# Mutating a minibinder against a peptidase M15A domain

A phenylalanine, lying next to a tryptophan on a strand, marked the binding site on the target, a peptidase M15A C-terminal domain-containing protein. A 91-residue minibinder was mutated against this site, and each candidate was compared with the running best. All structures and effects on binding were computed, not measured.

Target sequence: MVISEHLTLAELIRSESAKRNGIANMPPPEHIANLKLLAEHIFEPIRANFRCPIIISSGYRSKELNAVIGGSNTSQHSLGQAIDIDMDSTTYDVTNADVFNFIKDKLPFDQLIWEFGNILNPFWVHVSYSDRHRRQILKATKINGSTQYKTY

Starting binder sequence: QKKPMSEEDAKLLFKYIAKQSGSDTVTLAEFLEDLPALAAKHGYSEIDAQFLIKFLLRKSDDHDSDNVFNAKVTEAQFLKEFREFRRRRRR

Predicted structure:
Amino acid sequence: MVISEHLTLAELIRSESAKRNGIANMPPPEHIANLKLLAEHIFEPIRANFRCPIIISSGYRSKELNAVIGGSNTSQHSLGQAIDIDMDSTTYDVTNADVFNFIKDKLPFDQLIWEFGNILNPFWVHVSYSDRHRRQILKATKINGSTQYKTY
Amino acid sequence: QKKPMSEEDAKLLFKYIAKQSGSDTVTLAEFLEDLPALAAKHGYSEIDAQFLIKFLLRKSDDHDSDNVFNAKVTEAQFLKEFREFRRRRRR
């Protein structure tokens, strides 16, 4: 199934944890509609700006998958409203920080997170899109073994 | 002008972090908190230390789970991953 011009459902539902646990990880129609909005307003503009493949490291997680892997029970990934982007595995001259700053400055995100890393580059970028439009910008760090979120 | 970290250096930094927690293992959370600053203190690239930590995380497909950061790594496991990390960066 095609979600947008450069994004397929297969790319969004791909999960090694789902395979290991025998979980289909299939979004219902309501979540597919959310993924299409996310693709239109967030993914495709990123793809168009950087003119290279944009790598999704984590996309849709059904409630069952999310529970198995210990994710937050309020995760927007389980609503089809969030993706994690990680460009570090590519040879393209585009960093996770480049993607983060483009989203921050240009796109209508709900939540945007600088996930770990250092002052120059996060390990990955978490971005969500929903009708809430909070424009919440956070930085995730590890403090004494726990993830802490602070305003960026 | 940061120098590349040798396997012997990585082993020493592992032992230092493990000793601070009173253990012969190190969690990925402890690496994230301590390894970059410790590497920089000894003249190694803080950015390379960050890439090493991310490489250790590569086998997880869930970035928002604390379970992956609490996984314990032995010295032998760490050095095995360090050798693979160096191999892939050399291509």

In the starting model, binder helices 2, 3 and 4 gathered around that phenylalanine, target F123, and nearby F116 and K142. The binder loop at positions 61 to 65 reached toward target S15, S17, S57 and R61. Mutated positions below always belong to the binder.

## Candidate 1

Three mutations, K to P at position 54, D to N at position 61 and F to L at position 69, were together expected to reduce affinity. The complex could not be modelled reliably. Binder K54 had formed salt bridges with target D86 and D88, and proline, which lacks the charge and disrupts helices, was a plausible cause. The other mutations altered a hydrogen bond partner of target S15 and S17 and an aromatic contact with target F116.

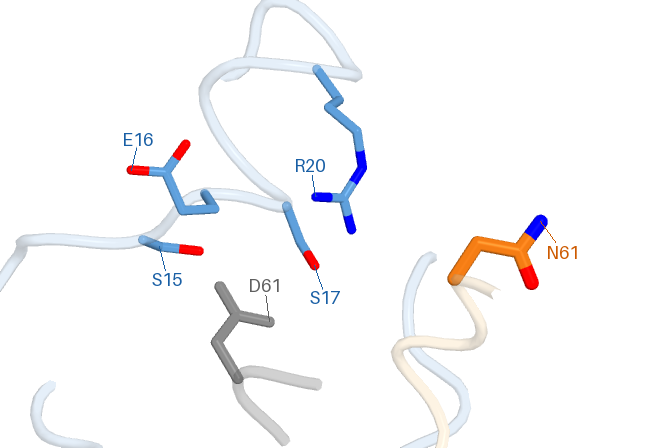
D to N at position 61, overlaid on the earlier pose near target S15, E16 and S17, with old side chains gray, new ones orange and target residues blue. Only one of the repeated predictions is pictured each time, with dashes for its possible hydrogen bonds; the description keeps to bonds found in a majority of the models.

## Candidate 2

Pairing Q to Y at position 50 with H to D at position 63 was expected to lower affinity. Binder Q50, on helix 3, had hydrogen-bonded to the backbone of target G117, while H63, in the loop, had touched target S57 and W124. No dependable binding mode emerged to show what replaced these contacts.

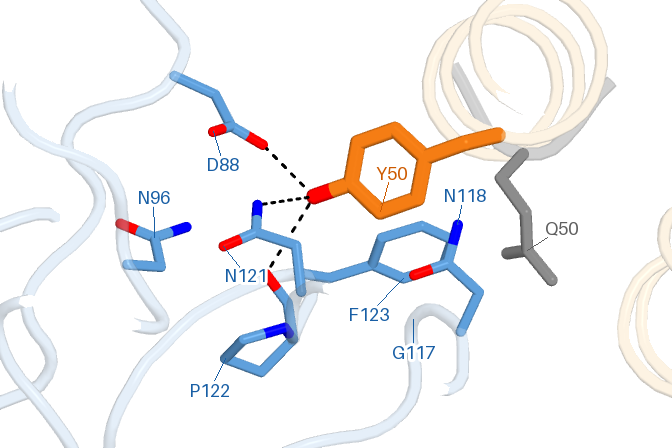
Q to Y at position 50, near target G117, N118 and F123.

## Candidate 3

This candidate combined L to A at position 32, E to K at position 33, D to L at position 62 and D to S at position 64. Affinity was expected to fall, and the binder's placement was uncertain. The mutations shortened a side chain lying against target F116 and F123, put a positive charge beside target K142 and removed the salt bridges to target R61. Any of these could have contributed.

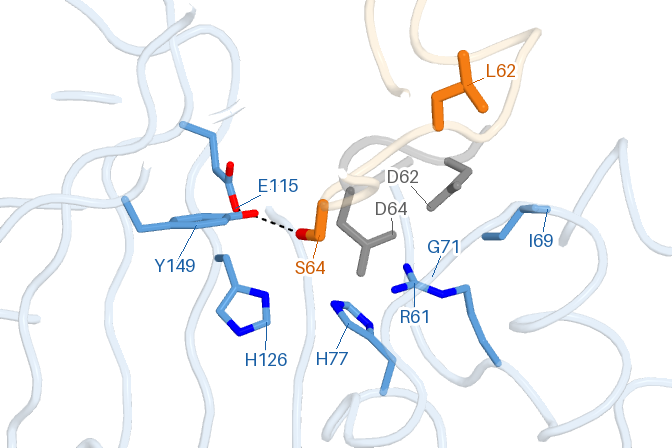
D to S at position 64 and D to L at position 62, near target R61 and I69.

## Candidate 4

E to A at position 8, with H to D at position 63, was expected to enhance affinity, and both were carried forward. Position 8 lay away from the interface. The pose shifted, and binder D63 hydrogen-bonded to target S15 and S17, taking over much of the role of D61. A carboxylate suits such hydroxyl and backbone donors. Binder L57 now met target W124, R58 formed a salt bridge with target D86, and D64 bonded to target S57. Since candidate 2 also carried D63, any benefit appeared to depend on context.

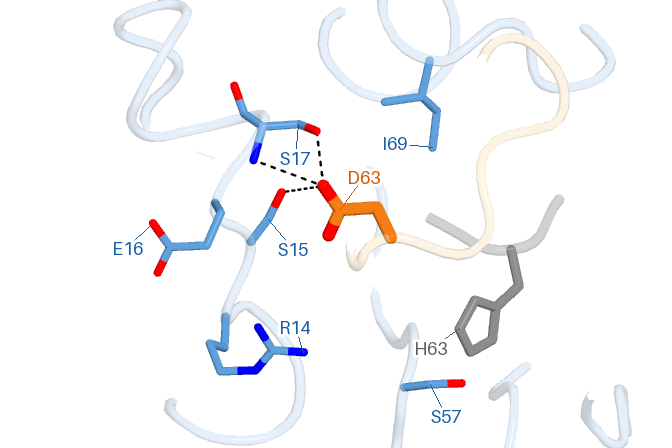
H to D at position 63, with the old binder overlaid on the new pose near target S15, S17 and S57.

## Candidate 5

R to Q at position 58 and D to E at position 66 were expected to reduce affinity sharply. No reliable pose was obtained. Glutamine could not preserve the salt bridge to target D86, whereas glutamate kept the charge that had paired with target K142, making position 58 the likelier cause.

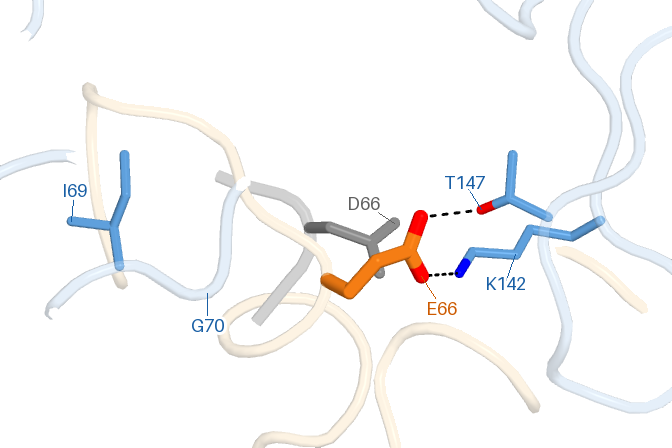
D to E at position 66, near target I69, K142 and T147.

## Candidate 6

With D to S at position 64 and F to L at position 69, a large drop in affinity was expected. Binder D64 had fitted among target S57, S58, D84 and W124, and F69, on helix 4, had rested against target F116 and K142. Both replacements were smaller and may have left gaps, although the model was too uncertain to show this.

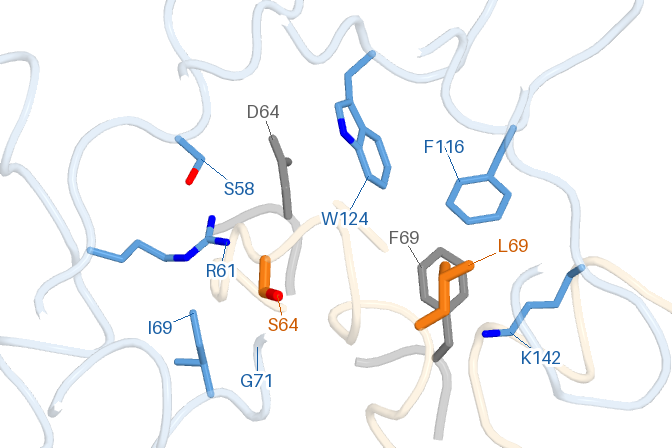
D to S at position 64 and F to L at position 69, near target S58, F116, W124 and K142.

## Candidate 7

E to D at position 33, L to E at position 57 and D to S at position 62 were expected to weaken binding greatly. The binding mode was unresolved. Shortening binder E33 may have put the backbone of target N144 and G145 out of reach, and E57 introduced a charge where leucine had covered target W124. Binder D62 had only grazed the target.

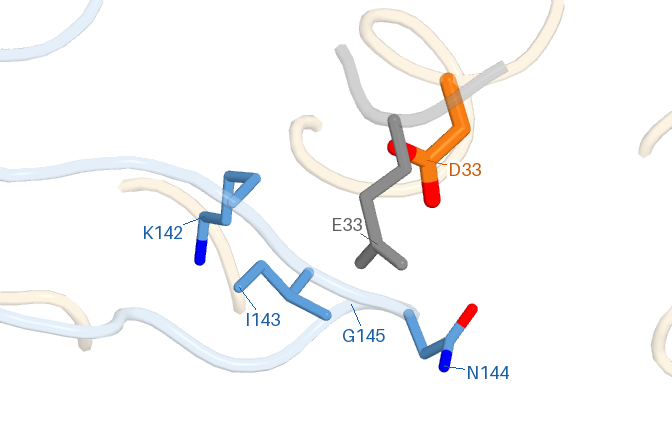
E to D at position 33, near target K142, I143, N144 and G145.

## Candidate 8

The mutations D to G at position 63 and D to H at position 64 were expected to reduce affinity. Glycine gave up the hydrogen bonds to target S15 and S17. Histidine replaced a like-charge encounter with target D84 by a hydrogen bond, but no longer bonded to target S57. The binder's R58 salt bridge and L57 contact also disappeared, so the losses apparently outweighed the local gain.

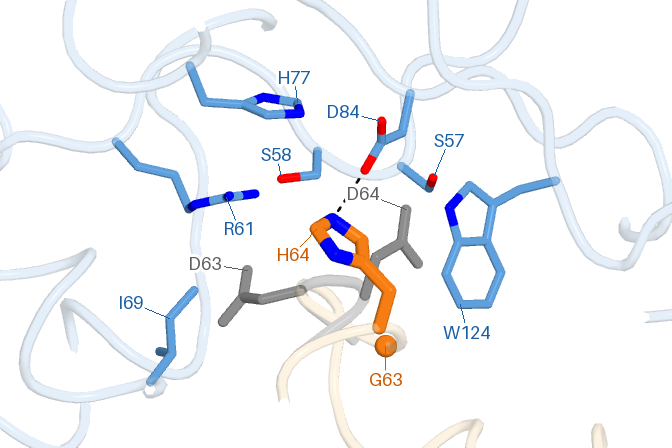
D to H at position 64 and D to G at position 63, near target S57, D84 and W124.

## Candidate 9

D to E at position 66, this time with R to A at position 87, was expected to enhance affinity, giving a new running best. Binder E66 kept its bonds to target I69, K142 and T147 and added contact with target G70, perhaps through its greater length. Position 87 made no lasting contact. This result strengthened the suspicion that position 58 had caused the loss in candidate 5.

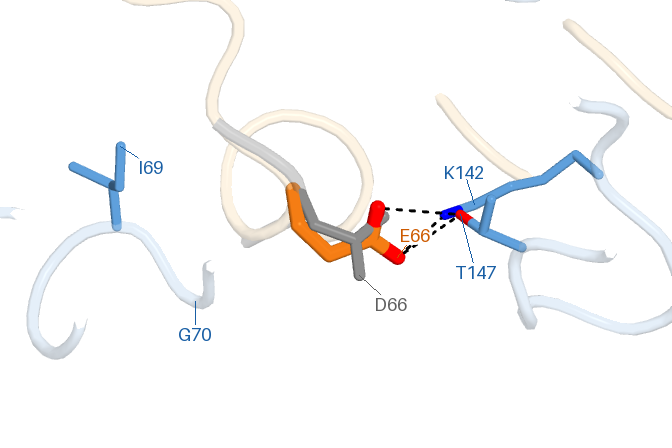
D to E at position 66, near target G70, K142 and T147.

## Candidate 10

For R to Y at position 58 with D to E at position 63, the expected affinity was much lower. The binder could not be placed with any certainty. Tyrosine removed the charge facing target D86, and glutamate may have been too long for the hydrogen bonds to target S15 and S17.

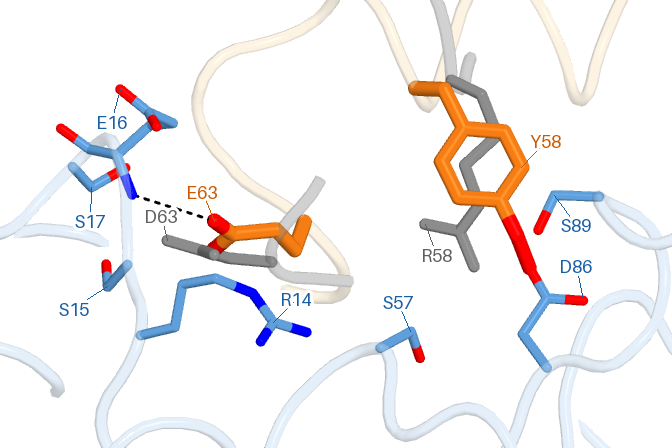
D to E at position 63 and R to Y at position 58, near target S15, S17 and D86.

## Candidate 11

K to R at position 15, A to S at position 29, H to Y at position 42 and F to W at position 69 were jointly expected to enhance affinity. All were retained. Binder W69 kept contact with target F116 and K142 and reached F123 in place of W124. Its larger ring may have filled this aromatic patch better, but its effect was not isolated. Binder S29 only brushed the target, and positions 15 and 42 stayed clear of it.

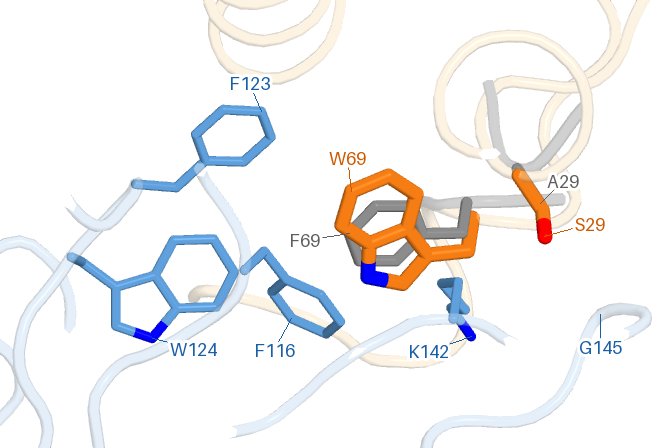
F to W at position 69 and A to S at position 29, near target F116, F123 and K142.

## Candidate 12

M to L at position 5, Q to Y at position 50, V to I at position 73 and R to A at position 90 were expected to reduce affinity substantially. Only position 50 touched the target, where tyrosine traded hydrogen bonds to G117 and N118 for contact with those residues and F123. Elsewhere, binder D63 lost hydrogen bonds to target S15, S17 and S58, which may have mattered more.

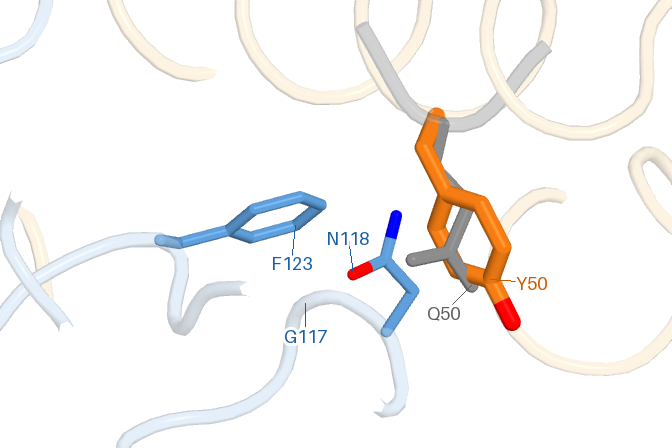
Q to Y at position 50, beside target G117, N118 and F123.

## Candidate 13

Lower affinity was expected from Q to Y at position 50 with R to F at position 58. Binder Y50 gained hydrogen bonds to target D88, N121 and the P122 backbone. However, F58 exchanged the salt bridge to target D86 for contact with target W124, and binder D64 lost its bond to target S57. The result again suggested a need for positive charge at position 58.

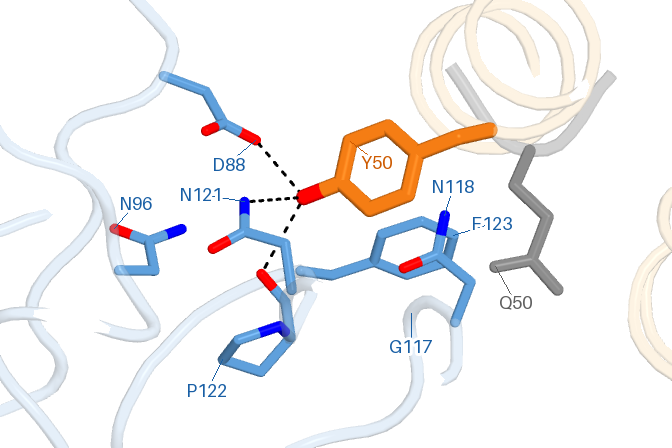
Q to Y at position 50, near target D88, N121, P122 and F123.

## Candidate 14

Q to Y at position 50, A to E at position 76 and R to D at position 88 were expected to enhance affinity, and this candidate became the running best. Binder Y50 lay against target G117, N118 and F123, as in candidate 12, but the loop's bonds survived. The other mutations made helix 5 more acidic without touching the target. Given tyrosine's mixed outcomes, it could not be credited alone.

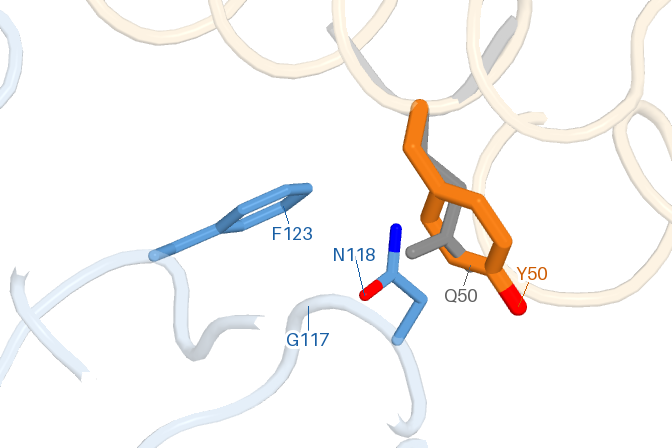
Q to Y at position 50, alongside target G117, N118 and F123.

## Candidate 15

A to E at position 40 and I to V at position 53 brought a steep fall in expected affinity. Binder V53 still touched target F123, and position 40 remained outside the interface. Binder D63 lost hydrogen bonds to target S15 and S17, although the local contacts did not explain why.

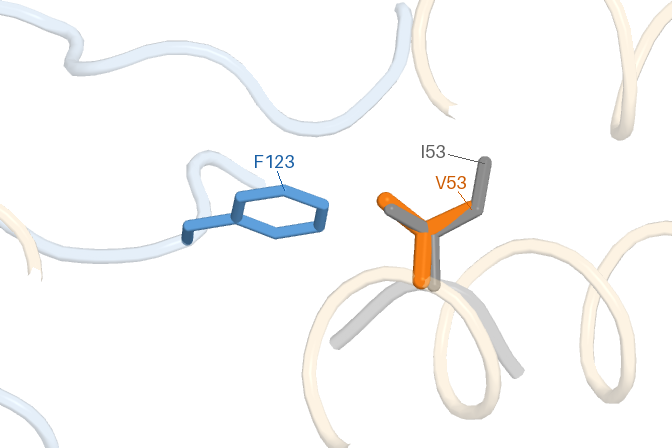
I to V at position 53, beside target F123.

## Candidate 16

D to L at position 9, Y to F at position 44 and S to G at position 65 were expected to reduce affinity greatly. Of these, only binder S65 had met the target, hydrogen-bonding to the I69 backbone. Glycine lost that bond and may have loosened the loop, since neighboring D63 and D64 also shed contacts. New bonds from binder Y50 to target D88 and N121 did not compensate.

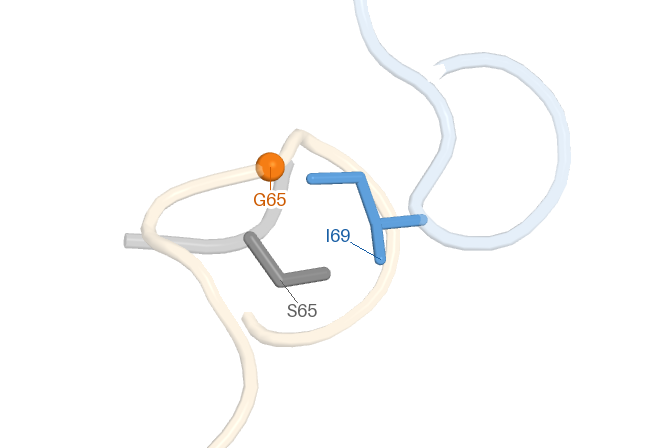
S to G at position 65, beside target I69.

## Candidate 17

E to K at position 33, R to S at position 58, D to M at position 64 and E to K at position 66 were expected to weaken binding severely. Binder K33 and S58 lost steady contact with the target, M64 kept only target W124, and K66 kept only target G70. The salt bridges to target D86 and K142 vanished, and the new lysines were probably repelled by K142.

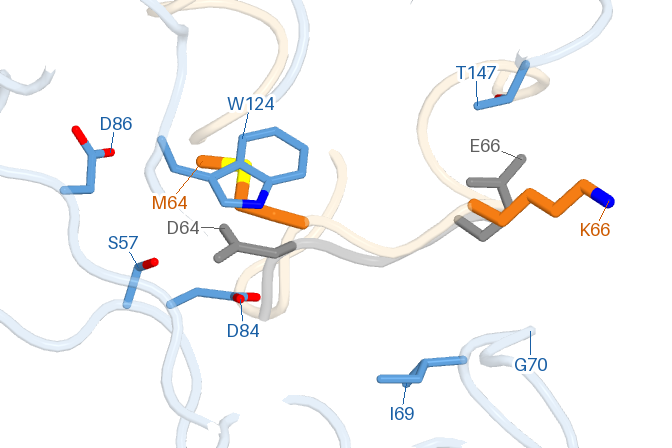
D to M at position 64 and E to K at position 66, near target S57, G70, W124 and T147.

## The final design and the target's preferences

Candidate 14 was the overall best, with a reliably modelled interface and an expected affinity far above that of the starting binder. It accumulated the mutations of candidates 4, 9, 11 and 14.

Final binder sequence: QKKPMSEADAKLLFRYIAKQSGSDTVTLSEFLEDLPALAAKYGYSEIDAYFLIKFLLRKSDDDDSENVWNAKVTEEQFLKEFREFRADRRR

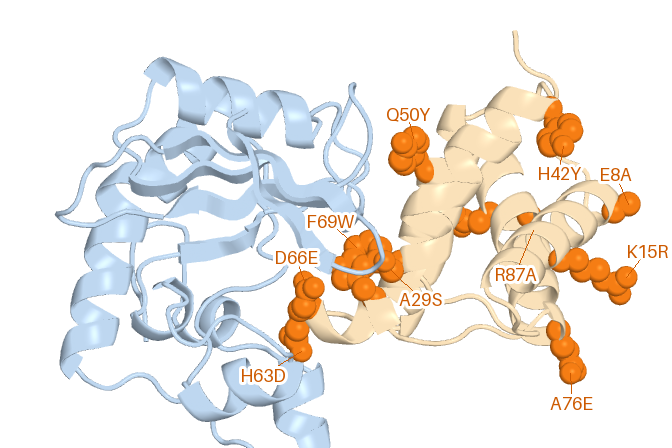
The final complex, with the target pale blue, the binder pale orange and side chains that differ from the start shown as orange spheres.

Because mutations were always tested in groups, preferences at single positions remained inferences. The predictions favored hydrophobic cover for target F116, F123 and W124, supplied by binder L32, I53, L57 and a large aromatic residue at position 69. Tyrosine at position 50 fitted in some combinations. They also favored complementary charges: binder K54 and R58 facing target D86 and D88, and E33 and E66 near target K142. In the loop, they favored short polar side chains, with binder D63 bonding to target S15 and S17, D64 to target S57, and S65 to the target I69 backbone.

Disfavored combinations removed the positive charge at position 54 or 58, placed lysine at position 33 or 66, shrank or charged the hydrophobic residues, or disturbed the loop's hydrogen bonds at positions 63 to 65.